Target, a bacterial ABM domain-containing protein: MSKKLSIIRFKPKPEHYDDFLQDVIENGKEREPGTHFVMKKDDEVIAIVIRDSEGFEQSAQDGVVNWLDERRPMLQEFDPVNRHTIPMTGDLIE

Starting antibody Fv: VH: EVQLLESGGGLVQPGGSLRLSCAASGLTFSKYDMTWVRQAPGKGLEWVSGIRQSGSITYYADSVKGRFTISRDNSKNTLYLQMNSLRAEDTAVYYCAKHAYYSFAIDYWGQGTLVTVSS VL: DIQMTQSPSSLSASVGDRVTITCRSSQGIMRLLAWYQQKPEKAPQSLIYAASRLQSGVPSRFSGSGSGTDFTLTISNLQPEDFATYYCQQYYDRPSTFGGGTKVEIK

Computed backbone of the complex, before any changes:
Amino acid sequence: MSKKLSIIRFKPKPEHYDDFLQDVIENGKEREPGTHFVMKKDDEVIAIVIRDSEGFEQSAQDGVVNWLDERRPMLQEFDPVNRHTIPMTGDLIE
Amino acid sequence: EVQLLESGGGLVQPGGSLRLSCAASGLTFSKYDMTWVRQAPGKGLEWVSGIRQSGSITYYADSVKGRFTISRDNSKNTLYLQMNSLRAEDTAVYYCAKHAYYSFAIDYWGQGTLVTVSS
Amino acid sequence: DIQMTQSPSSLSASVGDRVTITCRSSQGIMRLLAWYQQKPEKAPQSLIYAASRLQSGVPSRFSGSGSGTDFTLTISNLQPEDFATYYCQQYYDRPSTFGGGTKVEIK
């Protein structure tokens, strides 16, 4: 069973920075301990997630709008291609 | 089954105070953001205040800022609204509302409690 | 604050009719709009979220559409239990705001 490491960068609007940071922290509380970390850096919030390569569960939300979509009004765009997130995912080498 | 039951409404004179409670059951209360919405007699719905799931972040409509305080006790599955310096225009039915999981959308409403501010 | 303008303020219709209610925001709100149904002397009930997604248990004769500033609630094949007041709400920015309501009455 292989594991993936994801790094997701967000750039909240200044007036929403603390609120968005709290959202990312709270989102991580559903995860297994030691698999979710949050970093503050300048005007960015960065989530670091370790997960198994097994299926992706995001589409199983009970008819609720995707977590990110509802929070896009709190975020600045990095550029037209990445928009509100710059993700990086790779294999975790242990 | 989710149940939200508001209490603490009543008649109060202008300048007085009331504390509303919303008892929640049938859910893991600490997972959900909560909101108070009010409706003056014969009028539409007005958002009053919101609180994040941990209780650490709160929001208020301008009309109540400085006078109302939202809070929650996750160990008691209870949401509160402390209302101070009440005015006649605060007269309304106050609804406790639950957001969907990790969402800003409301999916369930309590039955409401009437607050009347009158001399 | 984002203002929500709802129209019409009231309408009369018969069972079996198709009715359309509109909601317009003063600025773009993406699809972050909800619809609620409120019967007399009752609490509101959540009907639609994300402009077009039905809440659990809501009949398929209800549908929502729109994005940006213009939104529509449509009730097809109107039933006796659908005579109520309907409100839209934006949850794009705080303070969250509601439209003024549309009362749907029996003709």
């Amino acid at each position: 069973m292989s594991k993936k490491l994801s790094i997701i960068r967000f750039k909240p609007k200044p007036e929403h920075y603390d609120d968005f940071l709290q959202d990312v922290i709270e989102n991580g509380k559903e995860r297994e301990p030691g698999t979710h970390f949050v970093m503050k850096k300048d005007d960015e919030v960065i989530a670091i997630v370790i997960r198994d390569s097994e299926g992706f569960e995001q589409s199983a939300q009970d008819g609720v709008v995707n977590w990110l979509d509802e929070r896009r009004p709190m975020l600045q765009e990095f550029d037209p291609v990445n928009r509100h997130t710059i993700p990086m995912t790779g294999d975790l080498i242990e | 089954e989710v149940q939200l039951l508001e209490s603490g409404g009543g008649l109060v004179q202008p300048g007085g105070s009331l504390r509303l409670s919303c008892a929640a059951s049938g859910l893991t209360f600490s997972k959900y953001d909560m909101t108070w919405v009010r409706q003056a007699p014969g009028k539409g719905l007005e958002w009053v205040s919101g609180i994040r799931q941990s209780g650490s972040i709160t929001y208020y409509a301008d009309s109540v800022k400085g006078r109302f305080t939202i809070s929650r006790d996750n160990s008691k599955n209870t949401l509160y609204l402390q209302m101070n310096s009440l005015r006649a225009e605060d007269t309304a039915v106050y609804y406790c509302a639950k957001h969907a999981y990790y969402s800003f959308a409301i999916d369930y409403w309590g039955q409401g409690t009437l607050v009347t501010v009158s001399s | 604050d984002i203002q929500m303008t709802q129209s019409p303020s009231s309408l009369s219709a018969s069972v079996g009719d198709r009715v359309t209610i509109t909601c317009r925001s003063s600025q773009g709100i993406m699809r972050l709009l909800a619809w609620y149904q409120q019967k007399p002397e009752k609490a509101p009930q959540s009907l639609i979220y994300a402009a077009s997604r039905l809440q659990s248990g809501v009949p398929s004769r209800f549908s929502g559409s729109g994005s940006g500033t213009d939104f529509t609630l449509t009730i097809s094949n109107l039933q006796p239990e659908d005579f109520a007041t309907y409100y839209c709400q934006q949850y794009y920015d705080r303070p969250s705001t509601f439209g003024g309501g549309t009362k749907v009455e029996i003709k």

The site is a largely helical, acidic surface of the target. One stretch presents Asp19, Asp23, Glu26 and Asn27, with Glu30 in a loop beyond; another runs from Asn66 through Glu70 to Pro73. Antibody residues are labelled heavy-chain or light-chain and numbered sequentially along each chain, and the contact partners named for them belong to the target. All structures and binding changes here are computed, and none has been measured in the laboratory. Each round is compared with the parent, the best design up to that point.

The first round introduces heavy-chain Ala100Ser in CDR-H3, where the alanine has no steady target contact. The variant's affinity is estimated to be close to the parent's. Serine likewise makes no lasting contact, and small rearrangements nearby appear to cancel out. The mutation is not kept.

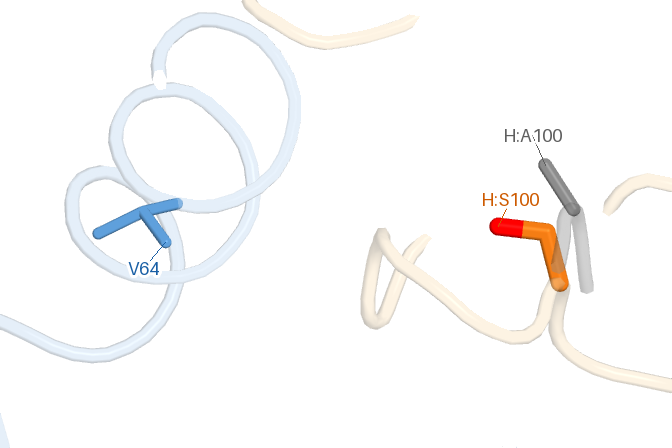
Heavy-chain Ala100Ser with target Val64; close-ups show the old side chain in gray, the new in orange and target residues in blue. Dashes in these pictures mark polar contacts in a single prediction; some don't hold up in repeat predictions, and the text doesn't count them.

Heavy-chain Phe104Gln replaces a ring that packs against Glu70, Arg71 and Met74, while the residue's backbone hydrogen-bonds to Glu70. The predicted effect on binding is strongly negative, and the parent stands. The variant cannot be placed reliably on the target, plausibly because a flexible, polar glutamine cannot supply the ring's broad nonpolar surface.

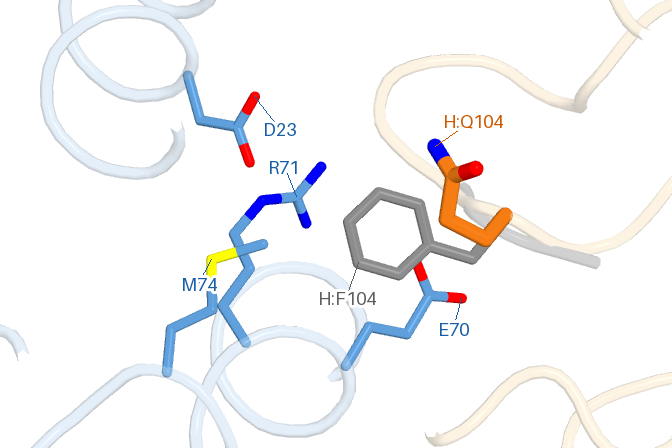
Heavy-chain Phe104Gln with target Asp23, Glu70, Arg71 and Met74.

Heavy-chain Arg52Gly removes a CDR-H2 side chain that forms salt bridges with Asp19 and Asp23, though it also lies near the like-charged Arg71. Here, modelled binding gets much worse, and the mutation is discarded. No dependable complex emerges, suggesting that pairing with the aspartates outweighs any repulsion from Arg71.

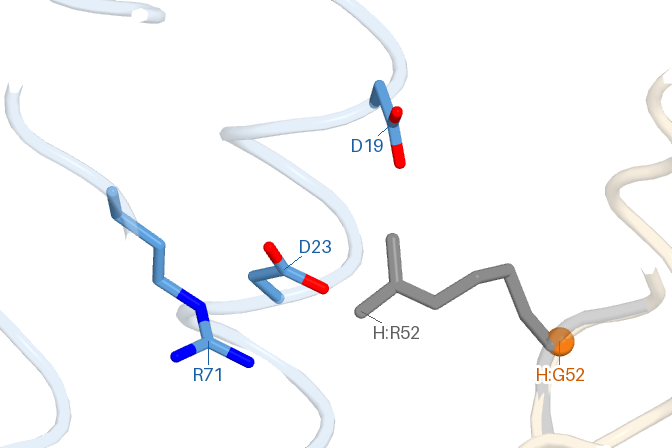
Heavy-chain Arg52Gly, overlaid on the parent's pose, with target Asp19, Asp23 and Arg71.

The next round combines heavy-chain Ser54Asn and Ser103Met with light-chain Tyr49Leu and Ala50Thr. In the parent, Ser54 grazes Gln22 and Glu26, Ser103 hydrogen-bonds to Glu70, Tyr49 has no steady contact, and Ala50 rests against Val65. Affinity is estimated to be far lower, and the set is dropped. The binding mode becomes uncertain. Methionine cannot reproduce the serine's hydrogen bond, but the loss cannot be assigned to any one mutation.

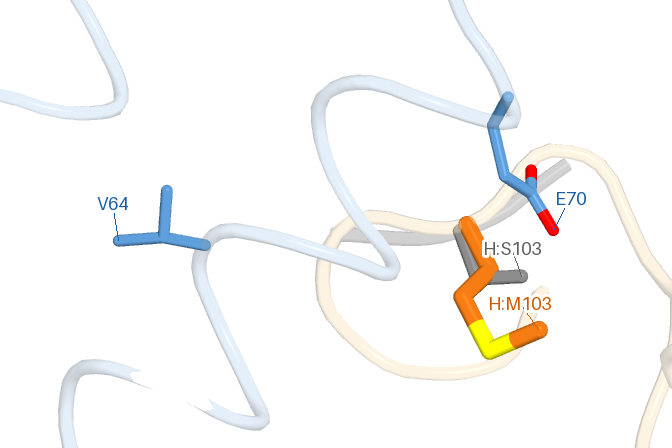
Heavy-chain Ser103Met with target Val64 and Glu70.

Heavy-chain Arg52Glu and Tyr101Ile come together with light-chain Tyr49His and Arg53Lys. Arg52 pairs with the aspartates and Tyr101 packs against and hydrogen-bonds to Glu30; on the light chain, Tyr49 lacks a steady partner and Arg53 only brushes Gly63 and Val64. The computed effect is strongly negative, so none is retained. Again the antibody finds no convincing placement. A glutamate facing Asp19 and Asp23 should be repelled, which fits the glycine result, although the other mutations may contribute.

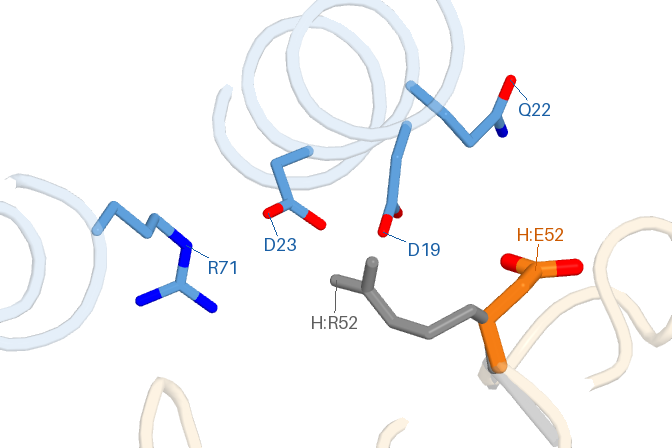
Heavy-chain Arg52Glu, overlaid on the parent's pose, with target Asp19, Gln22, Asp23 and Arg71.

Heavy-chain Ala105Pro alters a residue in only marginal contact with Glu70. Predicted binding gets much worse, and alanine stays. No reliable complex is obtained, which so slight a contact does not explain. Proline may distort the backbone that presents heavy-chain Ser103 and Phe104 to the target.

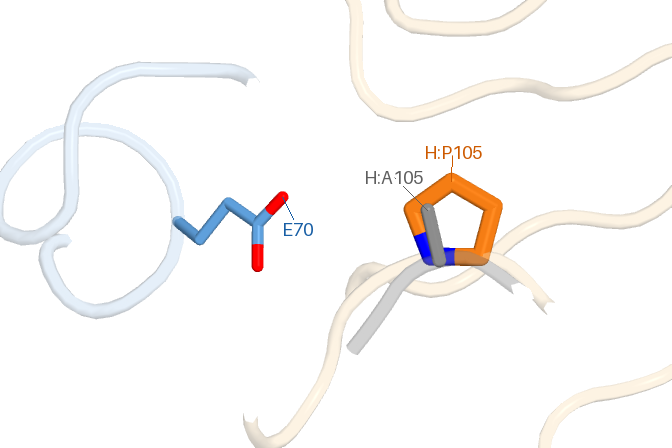
Heavy-chain Ala105Pro, overlaid on the parent's pose, with target Glu70.

Light-chain Arg53Asn shortens the CDR-L2 side chain that skims Gly63 and Val64. The estimated affinity is close to that of the parent, which is retained. Asparagine has no steady contact, so this peripheral charge seems to contribute little.

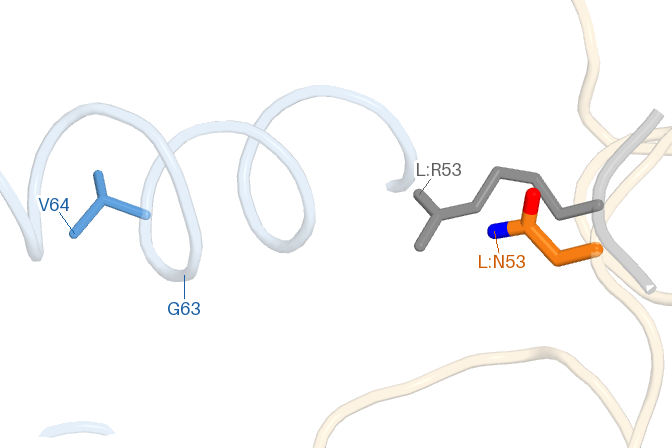
Light-chain Arg53Asn with target Gly63 and Val64.

Heavy-chain Tyr102Asn changes a residue that packs against Asn27, Glu30 and Trp67 and hydrogen-bonds to the Glu26 backbone, while its own backbone bonds to Arg71. The predicted effect on binding is positive, and the variant becomes the parent. Asparagine keeps only the Trp67 packing and the backbone bond to Arg71. The contacts do not explain the gain, though a slimmer polar side chain may fit more easily between the target's helices.

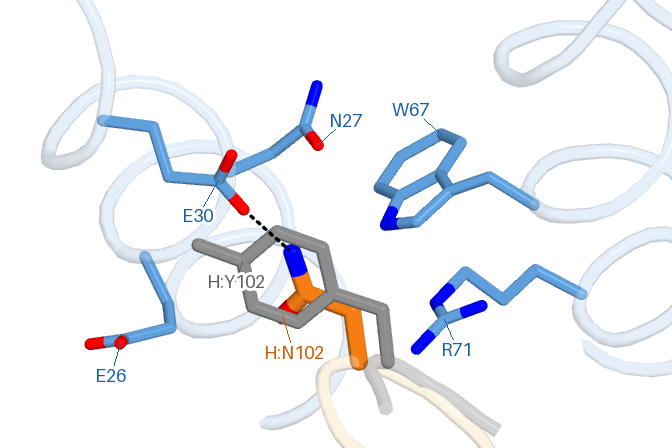
Heavy-chain Tyr102Asn with target Glu26, Asn27, Glu30, Trp67 and Arg71.

Light-chain Leu32Phe enlarges a CDR-L1 residue that packs against Glu70. Modelled binding gets much worse, and leucine is kept. Phenylalanine touches Asp69 as well as Glu70, but heavy-chain Gln53 loses a hydrogen bond to Glu26. The bulkier ring may shift the antibody's seating on the target.

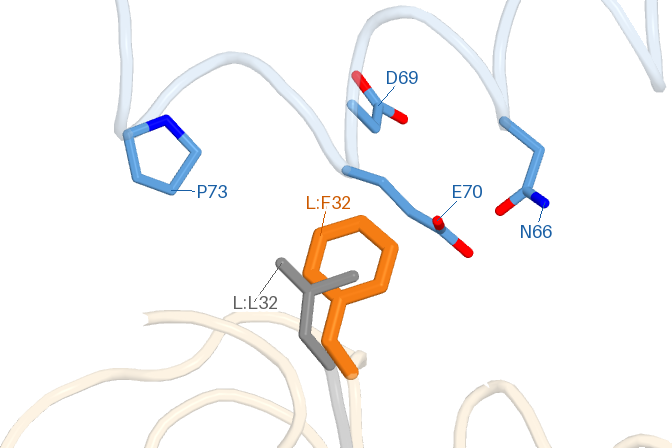
Light-chain Leu32Phe with target Asn66, Asp69, Glu70 and Pro73.

Light-chain Tyr91Gln replaces a CDR-L3 ring that also lies against Glu70. Affinity is estimated to be close to the parent's, and the mutation is set aside. Glutamine makes no steady contact, while heavy-chain contacts reshuffle, with Arg52 reaching Gln22 and the Asp19 backbone. The tyrosine's packing appears dispensable.

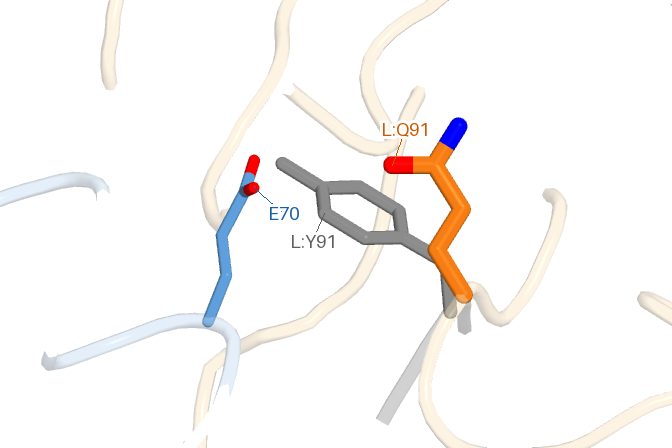
Light-chain Tyr91Gln with target Glu70.

Heavy-chain Gln53Arg alters a CDR-H2 residue that packs against and hydrogen-bonds to Glu26. The computed effect is positive, and this variant becomes the parent. Arginine still packs on Glu26, bonds to its backbone and adds a salt bridge with Glu30. Its reach and positive charge probably suit this acidic edge.

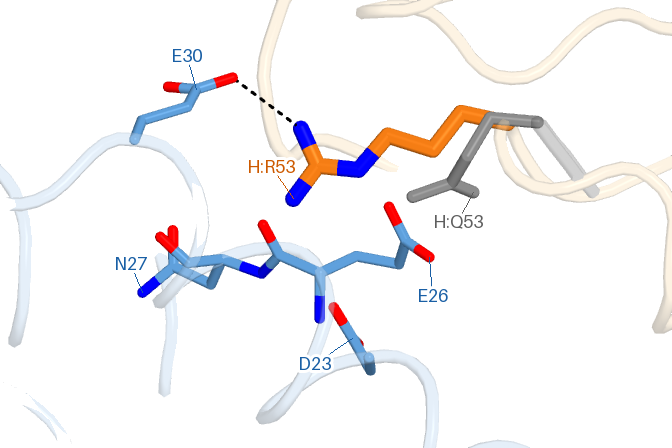
Heavy-chain Gln53Arg with target Asp23, Glu26, Asn27 and Glu30.

The following round makes the heavy-chain mutations Arg53Thr, Ile57Arg, Asn102Lys and Ala105Val. In this parent, Arg53 engages Glu26 and Glu30, Ile57 packs against Asp18 and Asp19, Asn102 contacts Asn27, Trp67 and Arg71, and Ala105 grazes Glu70. Predicted binding gets better, and all four are carried forward.

Arg57 forms salt bridges with Asp19, Asp23 and Glu26, bonds to the Asp19 backbone and packs against Gln22, while heavy-chain Arg52 gives up Asp19. Lys102 packs on Asn27 and hydrogen-bonds to its side chain and backbone. Thr53 and Val105 make only glancing contact. Moving a positive charge into the middle of the acidic cluster is a plausible source of the gain, but no mutation is tested alone.

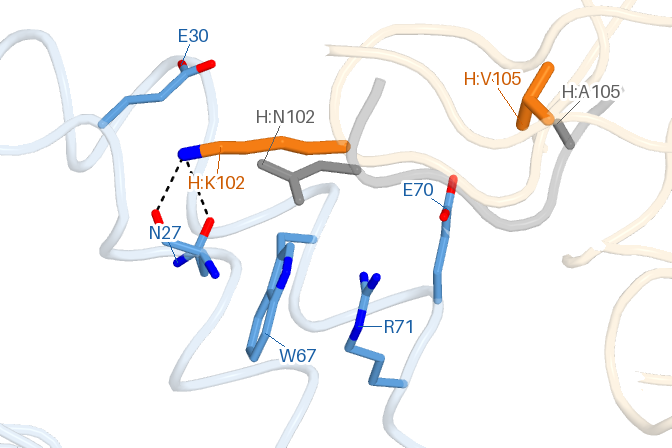
Heavy-chain Asn102Lys and Ala105Val with target Asn27, Glu30, Trp67, Glu70 and Arg71.

Heavy-chain Lys31Arg changes a CDR-H1 residue that just reaches Glu30. The variant's estimated affinity is close to the parent's, so lysine remains. Arginine packs against Glu30 and forms a salt bridge with it, but such a pair at the rim may be too exposed to solvent to add much.

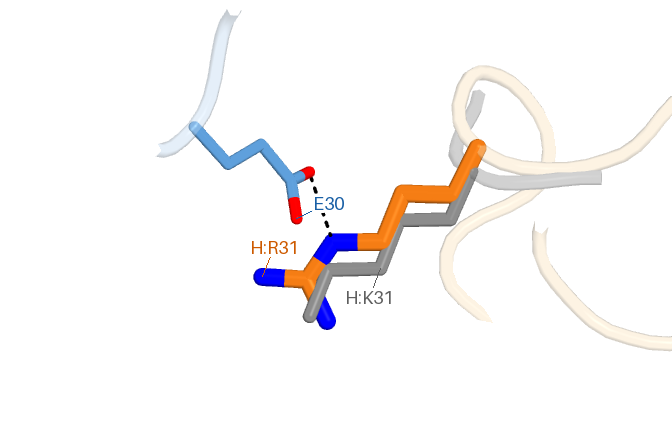
Heavy-chain Lys31Arg with target Glu30.

Heavy-chain Phe29Ile, Lys102Gly and Val105Gly are next combined with light-chain Leu32Phe. Phe29 has no steady target contact, Lys102 holds Asn27, Val105 brushes Glu70, and Leu32 now packs against both Glu70 and Pro73. The predicted effect is strongly negative, and the parent is unchanged. Gly102 loses Asn27, retaining a backbone bond to Arg71, and Phe32 again reaches Asp69, while light-chain Met30 loses Arg72 and Pro73. Leu32Phe was unfavorable alone and may account for much of this, though the glycines could also loosen CDR-H3.

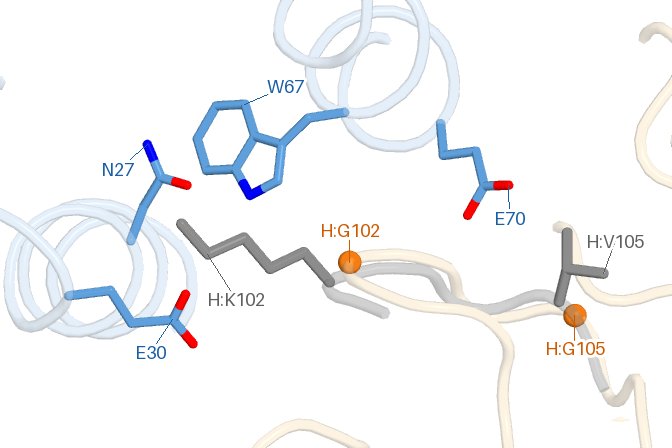
Heavy-chain Lys102Gly and Val105Gly with target Asn27, Glu30, Trp67 and Glu70.

Another round joins heavy-chain Arg52Asp, Lys102Arg and Val105Tyr with light-chain Leu32Gly. Arg52 pairs with Asp23 in this parent, and the other positions make the contacts just described. Modelled binding gets much worse, and the set is rejected. Arg102 preserves the Asn27 contacts and Tyr105 remains marginal, but Asp52 and Gly32 have no steady partners. Heavy-chain Tyr59 and light-chain Arg94 also lose their polar bonds to Asp19. Charge reversal and lost leucine packing are likely causes, but cannot be separated.

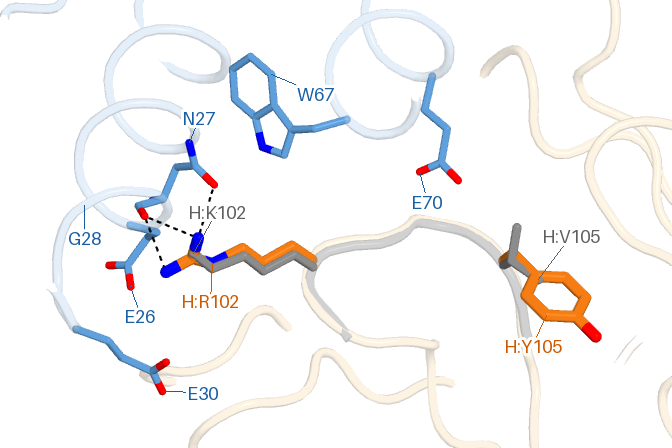
Heavy-chain Lys102Arg and Val105Tyr with target Glu26, Asn27, Gly28, Glu30, Trp67 and Glu70.

Heavy-chain Tyr101His replaces the ring that packs against and hydrogen-bonds to Glu30. Affinity is estimated to be close to the parent's, and tyrosine is retained. Histidine keeps the hydrogen bond without the packing, suggesting that a smaller polar ring suffices.

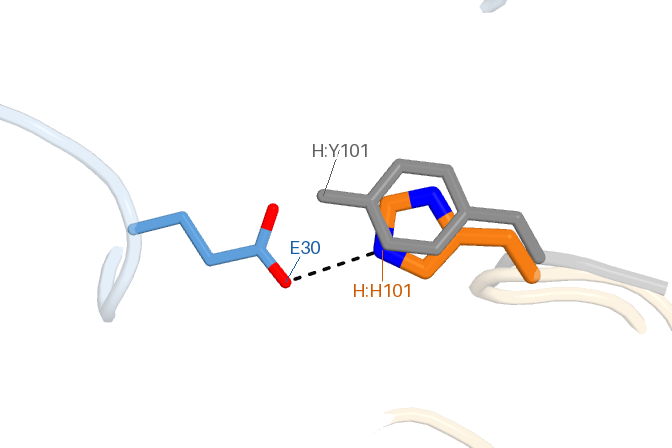
Heavy-chain Tyr101His with target Glu30.

The best design overall carries heavy-chain Gln53Thr, Ile57Arg, Tyr102Lys and Ala105Val, with the light chain unchanged. It is predicted to bind far better than the starting antibody, through a confidently modelled interface.

Final sequence: VH: EVQLLESGGGLVQPGGSLRLSCAASGLTFSKYDMTWVRQAPGKGLEWVSGIRTSGSRTYYADSVKGRFTISRDNSKNTLYLQMNSLRAEDTAVYYCAKHAYKSFVIDYWGQGTLVTVSS VL: DIQMTQSPSSLSASVGDRVTITCRSSQGIMRLLAWYQQKPEKAPQSLIYAASRLQSGVPSRFSGSGSGTDFTLTISNLQPEDFATYYCQQYYDRPSTFGGGTKVEIK

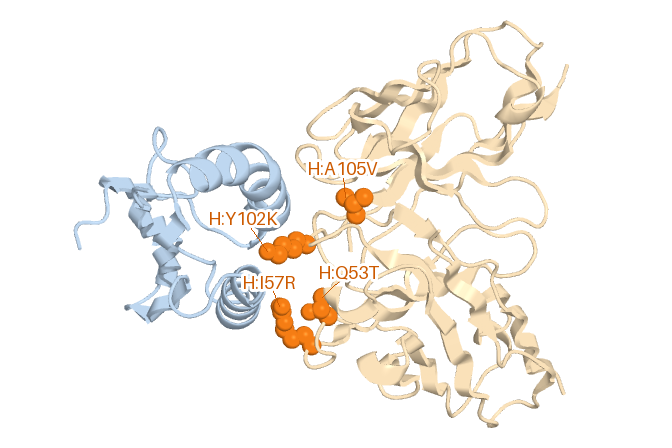
The final complex, with the target in pale blue, the antibody in pale orange and side chains that differ from the start as orange spheres.

Against this target, the predictions favor positive charge facing Asp19, Asp23 and Glu26, supplied by arginines at heavy-chain 52 and 57, with heavy-chain Tyr59 and light-chain Arg94 also engaging Asp19. In CDR-H3, they favor a hydrogen-bonding ring at 101 for target Glu30, a slender polar or basic side chain at 102 near target Asn27, and phenylalanine at 104 against target Glu70 and Arg71. Heavy-chain Ser103 also bonds to Glu70, though its contribution is never isolated. On the light chain, medium-sized aliphatic residues, Met30 and Leu32, cover the surface around target Pro73.

The predictions argue against removing or reversing the charge at heavy-chain 52, trading the ring at heavy-chain 104 for glutamine, placing proline at heavy-chain 105, or enlarging light-chain 32 to phenylalanine. The changes tried alone at heavy-chain 31 and 100 and light-chain 53 and 91 are expected to make little difference to binding.